Target, ADP-ribose pyrophosphatase: MMSLMPKIGVGVLVFREGKLLLGRRKGSHGAGFWSAPGGHLEFGETPEQCAMRETLEETGLSLDVVQPGPWVNDIFTAEQKHYVTLFCIAESKAGQGEPINTEPEKCEGWGWYDCEQLPQPLFQPLEDLIEKVGNIKNLI

Starting nanobody, numbered sequentially along the chain: QVQLVESGGGLVQVGGSLRLSCVVSGSVSSKAVMGWYRQAPGKRREMVADISSSGITAYAGSVKGRFTISRDNAKKTSYLQMNNVKPEDTGVYYCRLGYSGYYWGQGTQVTVSS

The site centres on a target helix bearing Gln49, Met52, Arg53, Leu56 and Glu57, flanked by loops carrying Glu42 to Glu45 and Gly60 to Ser62. The binder's CDR1 sets Lys31 and Val33 against the helix, CDR2 contributes Asp50, Ser52, Ile56 and Ala58, and CDR3 adds Tyr99. All structures and binding effects here are computed estimates that await experimental confirmation. Each round is compared with the parent, the best design up to that point.

The short version for S54K with I56W in round one: likely much worse binding. In the parent's CDR2, Ile56 rests against target Leu56 and Glu57, and Ser54 grazes Glu57. The variant cannot be placed reliably, perhaps because the indole is too bulky, and the parent stays.

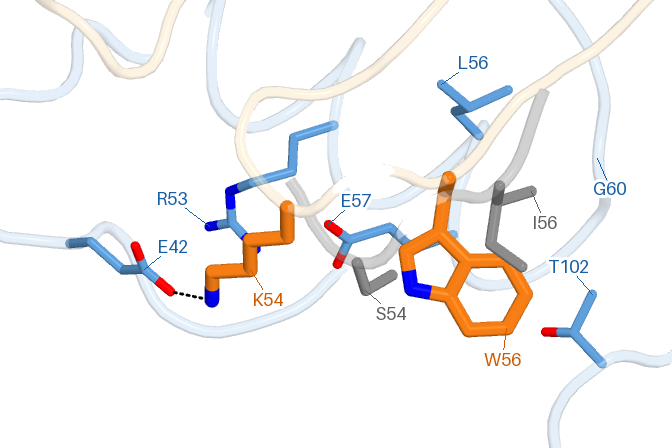
I56W and S54K near target Leu56 and Glu57, with old side chains gray, new ones orange and target residues blue. Each close-up shows one of several predicted models, with close polar atoms joined by dashes; the text goes by what most predictions agree on, which may be fewer bonds.

Predicted binding after V33I and S52Y in round two is far weaker, with no dependable docking. Binder Val33 lies on target Met52, Arg53 and Leu56, and binder Ser52 sits against Leu56 and Glu57. Both replacements add volume facing the helix, and either could crowd it. The pair is dropped.

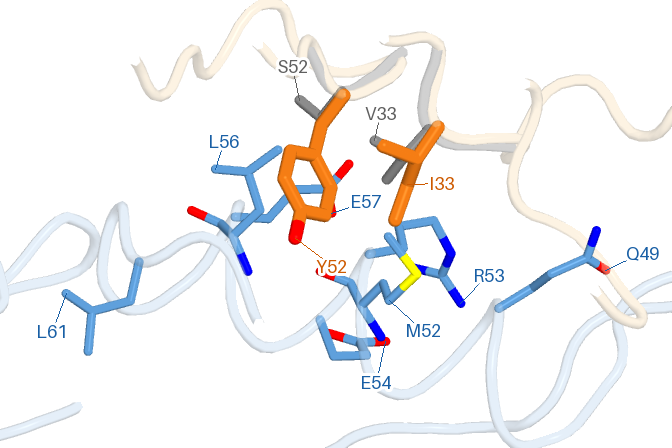
S52Y and V33I laid onto the parent's pose, beside target Met52, Arg53, Leu56 and Glu57.

Swap in S29L and Y102F for round three, and the nanobody is predicted to end up a stronger binder. In CDR1, Ser29 only brushed target Gly44, whereas Leu29 lies along Glu42 and Glu45. In CDR3, Tyr102 had no consistent contact, but Phe102 settles on target Gln49 and Met52, where a nonpolar ring suits the methionine. The added packing seems to outweigh binder Val33 leaving Met52 and binder Lys31 nearing the like-charged target Arg53. This variant becomes the parent.

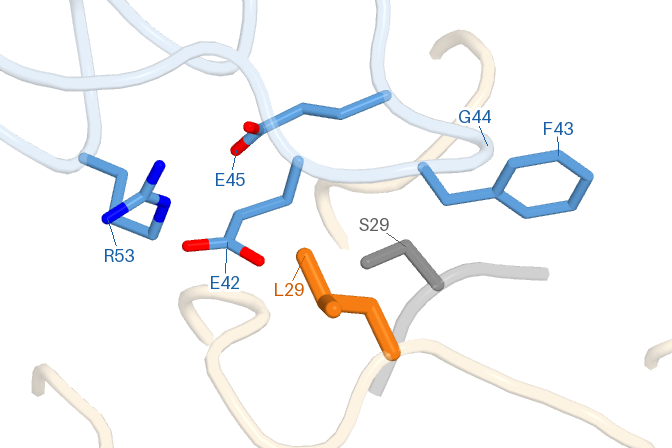
S29L beside target Glu42, Gly44 and Glu45.

Round four sets D50H with I56L against the parent: the variant is expected to bind much more weakly, and its placement is uncertain. Binder Asp50 had hydrogen-bonded to target Ser62, and binder Ile56 fitted against target Leu56, Glu57 and Thr102. Leucine keeps the size but moves the branch, so altered shape, loss of the carboxylate or both may matter. Neither is kept.

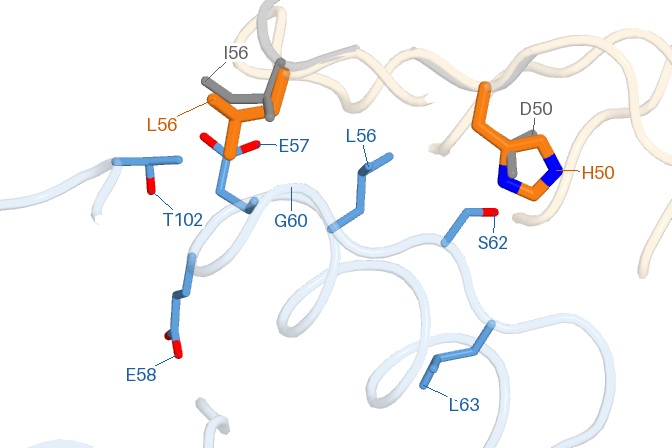
I56L and D50H laid onto the parent's pose, near target Leu56, Glu57, Ser62 and Thr102.

When L29R and K31H enter CDR1 in round five, predicted affinity falls sharply and no convincing complex forms. Binder Lys31 had a salt bridge with target Glu42, which the shorter, mostly neutral histidine would struggle to reproduce. Leu29's packing on target Glu42 and Glu45 is also at stake. The parent stands.

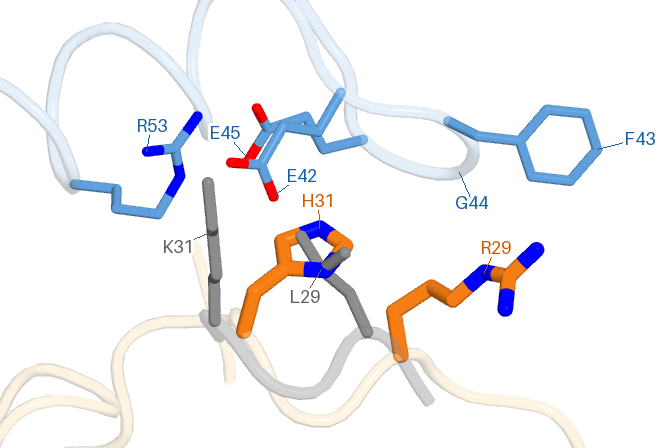
K31H and L29R near target Glu42, Glu45 and Arg53.

In a phrase, the forecast for I56K, A58T and G101S in round six is much worse, and the variant is set aside without a trustworthy pose. Binder Ala58 lightly touched target Leu56, Gly60 and Ser62, and Gly101 skimmed Thr46 and Gln49. The firmest contact disturbed is binder Ile56 on target Leu56, a nonpolar match that lysine may imitate poorly.

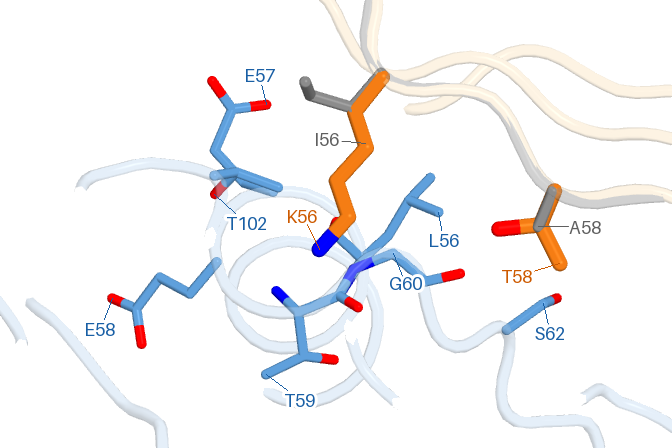
I56K and A58T laid onto the parent's pose, near target Leu56, Glu57, Gly60 and Ser62.

The short version for S52M with G98Y in round seven: likely far poorer binding, with no settled position. Binder Ser52 touched target Leu56 and hydrogen-bonded to Glu57, while Gly98 just reached target Gln49. Methionine lacks the hydroxyl, and tyrosine may not fit where glycine sat. Both are discarded.

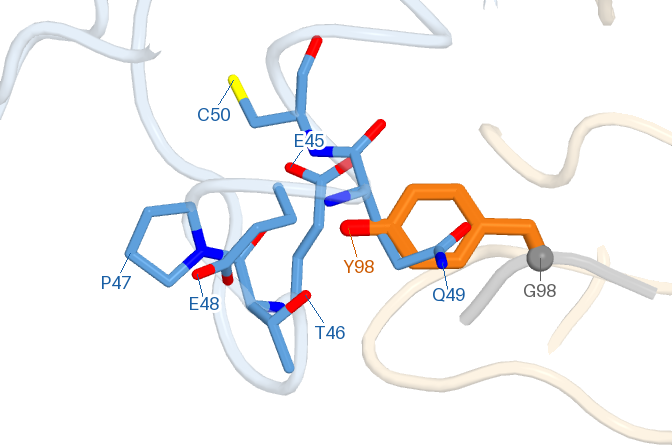
G98Y laid onto the parent's pose, near target Glu45, Thr46 and Gln49.

Modelled binding after T57A and Y99S in round eight is stronger. Binder position 57 grazes target Leu56 and Gly60 with either side chain. In CDR3, Tyr99, by now resting on target Gly44, gives way to a serine that brushes Gly44, Glu45, Thr46 and Gln49. These contacts do not explain the gain, though a smaller residue may let the loop settle. Both replacements carry forward.

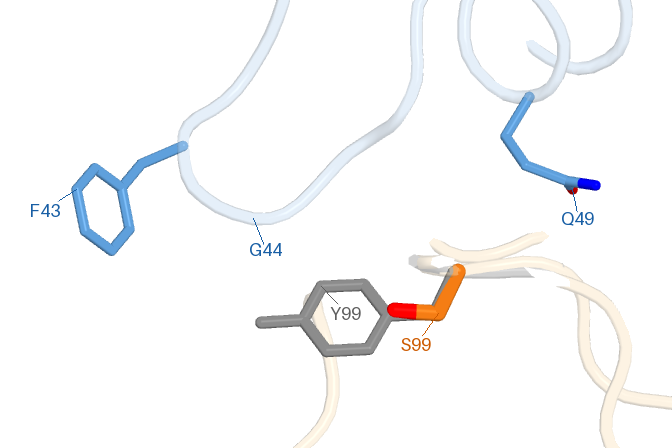
Y99S beside target Phe43, Gly44 and Gln49.

Swap in A58S and F102W for round nine, and the expected result is a weaker binder, so the parent stays. Unlike the lightly touching alanine, binder Ser58 hydrogen-bonds to target Ser62 and the Gly60 backbone. Binder Trp102 covers target Gln49 and Met52 as phenylalanine did. The contacts leave the loss unexplained, although new hydrogen bonds do not always repay the cost of shedding water.

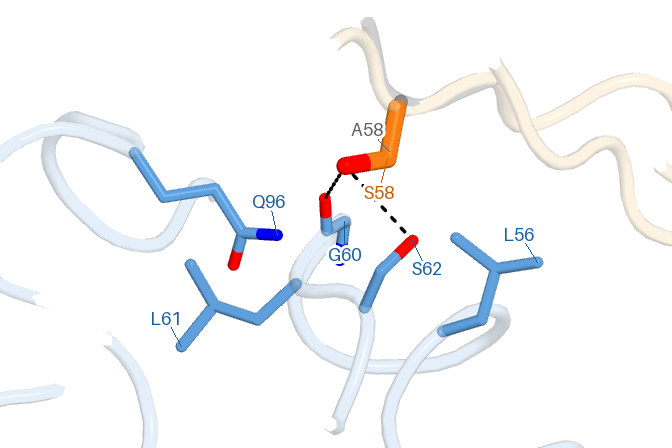
A58S beside target Leu56, Gly60 and Ser62.

Round ten sets A32N, V33I and G98T against the parent: the variant is predicted to bind more tightly. Binder Ile33 reaches target Met52 while keeping valine's contacts with Arg53 and Leu56. Binder Thr98 presses on target Gln49, which glycine only skimmed, and Asn32 makes a faint new contact with target Arg53. Elsewhere, binder Asp50 nestles against target Ser62, while binder Leu29 leaves Glu42 and Ser54 loses a hydrogen bond to Glu57. Fuller coverage of the helix plausibly explains the gain, and all three join the parent. Isoleucine's fit here points to S52Y as the likelier problem in round two.

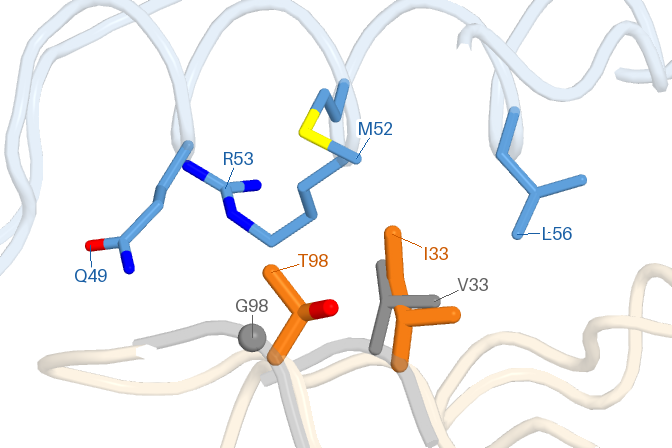
V33I and G98T against target Gln49, Met52, Arg53 and Leu56.

When L29V and R96F go into the binder in round eleven, computed affinity drops steeply and the docking becomes unreliable. Binder Leu29 only skirted target Phe43 to Glu45, and Arg96 had no lasting target contact, so the contacts offer little explanation. Neither is retained.

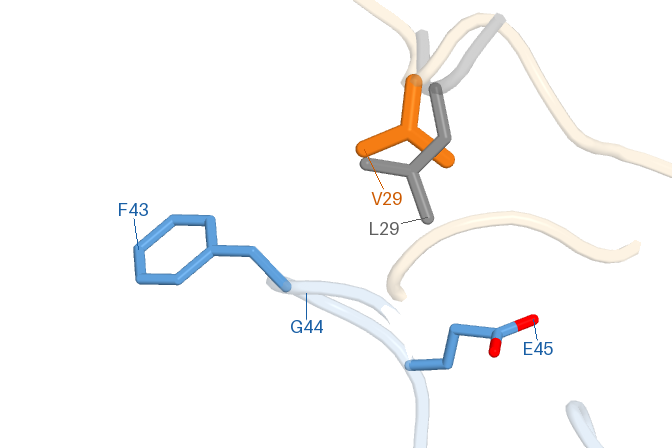
L29V near target Phe43, Gly44 and Glu45.

Summed up, the prediction for K31E with S100V in round twelve is far worse. Binder Glu31 still lies on target Arg53, but the salt bridge to Glu42 is gone and the new carboxylate sits near target Glu57. Position 100 brushes target Gly44 and Gln49 as before. Charge reversal is the likely cause, despite a new backbone hydrogen bond from binder Gly61 to target Gly95. The pair is dropped.

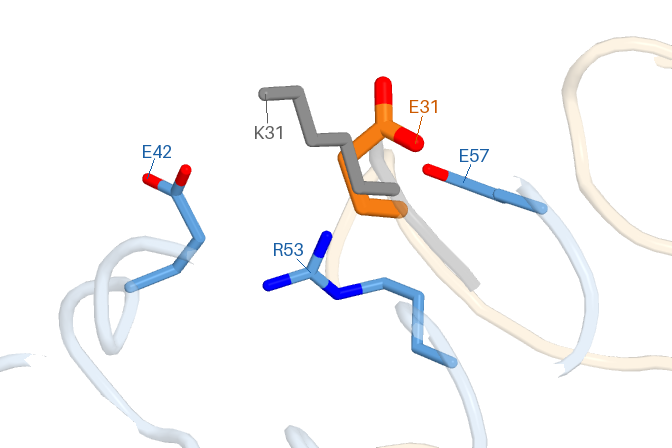
K31E among target Glu42, Arg53 and Glu57.

The short version for I33M with S99K in round thirteen: likely much worse binding. Binder Met33 meets the same three helix residues as isoleucine, and Lys99 turns a glancing contact with target Gln49 into a backbone hydrogen bond. Binder Ser52 and Ser54 gain hydrogen bonds to target Glu57, while Asp50 loses its packing on target Ser62. The contacts hardly explain so large a loss, though both new side chains are flexible and may be costly to order. The parent stays.

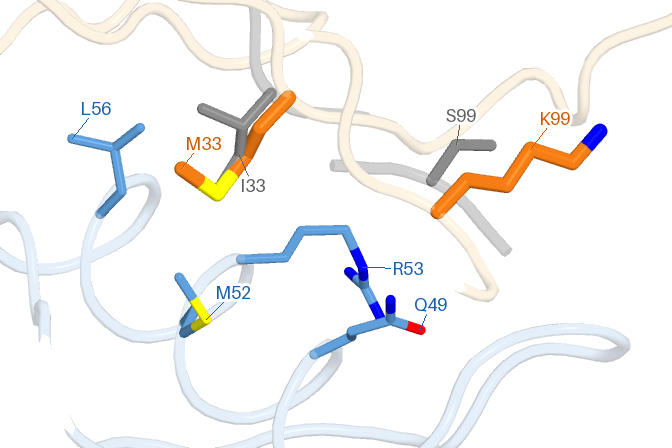
I33M and S99K near target Gln49, Met52, Arg53 and Leu56.

Predicted binding after I33V and A57T, two reversions in round fourteen, is weaker. Binder Val33 keeps target Arg53 and Leu56 but falls short of Met52, while position 57 still just touches Leu56 and Gly60. This suggests that isoleucine's extra carbon is useful, although it is not tested alone. Ile33 and Ala57 remain.

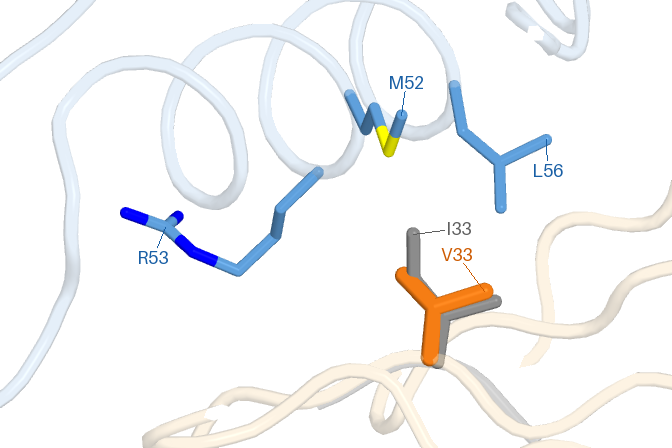
I33V against target Met52, Arg53 and Leu56.

Swap in K31G, D50G and I56P for round fifteen, and the model gives a far weaker binder with no credible pose. The replacements remove the side chains that bridged to target Glu42, hydrogen-bonded to Ser62, and covered Leu56, Glu57 and Thr102. Their separate costs cannot be told apart, and none is kept.

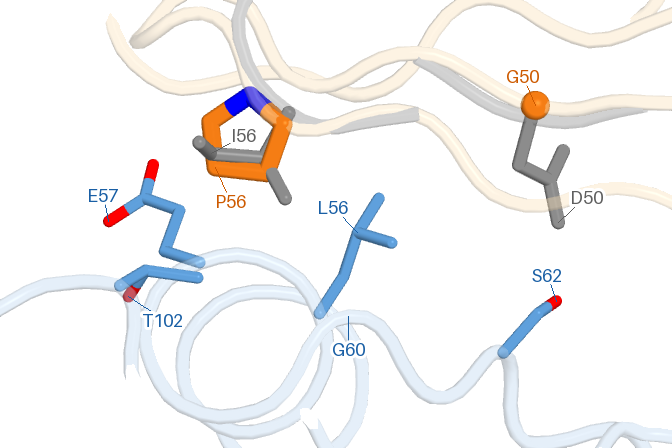
I56P and D50G laid onto the parent's pose, near target Leu56, Glu57, Ser62 and Thr102.

Round sixteen sets D50V with S100T against the parent: the variant is expected to bind much less tightly. Binder Val50 leans on target Leu56 but gives up aspartate's hydrogen bond and packing with Ser62. Position 100 keeps its light contact with target Gly44 and Gln49, so the lost polar pairing is the more probable cause. The parent is unchanged.

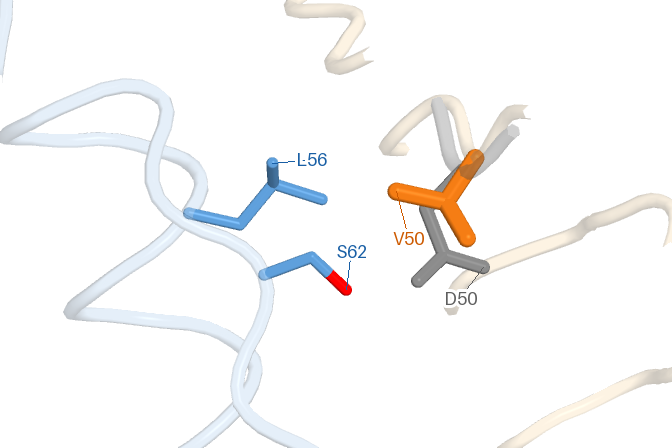
D50V beside target Leu56 and Ser62.

The best design overall comes from round ten and carries S29L, A32N, V33I, T57A, G98T, Y99S and Y102F. It is predicted to bind far better than the starting nanobody, with a confidently modelled interface.

Final sequence: QVQLVESGGGLVQVGGSLRLSCVVSGSVLSKNIMGWYRQAPGKRREMVADISSSGIAAYAGSVKGRFTISRDNAKKTSYLQMNNVKPEDTGVYYCRLTSSGFYWGQGTQVTVSS

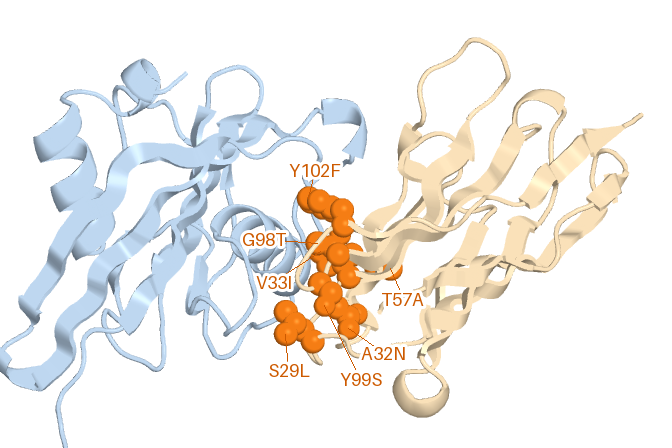
The final complex, with the target pale blue, the binder pale orange and side chains that differ from the start as orange spheres.

The predictions favor a binder that covers the target helix with nonpolar side chains and holds a polar contact on either side. Binder Ile33 spans target Met52, Arg53 and Leu56, and binder Ile56 covers Leu56, Glu57 and Thr102. In CDR3, Phe102 lies on target Gln49 and Met52, while Thr98 and the Gly101 backbone also engage Gln49. On the flanks, positively charged binder Lys31 pairs with target Glu42, and the Asp50 carboxylate pairs with target Ser62. Small residues are favored at binder positions 52, 58 and 99.

The predictions discourage bulk at binder position 52, a negative charge at 31, and trading hydrogen bonds for nonpolar contact at 50. Every variant that altered Lys31, Asp50, Ser52 or Ile56 fared far worse in the models, though always alongside other replacements. Nor do extra hydrogen bonds guarantee a predicted gain, and close fit along the helix appears to be the better guide.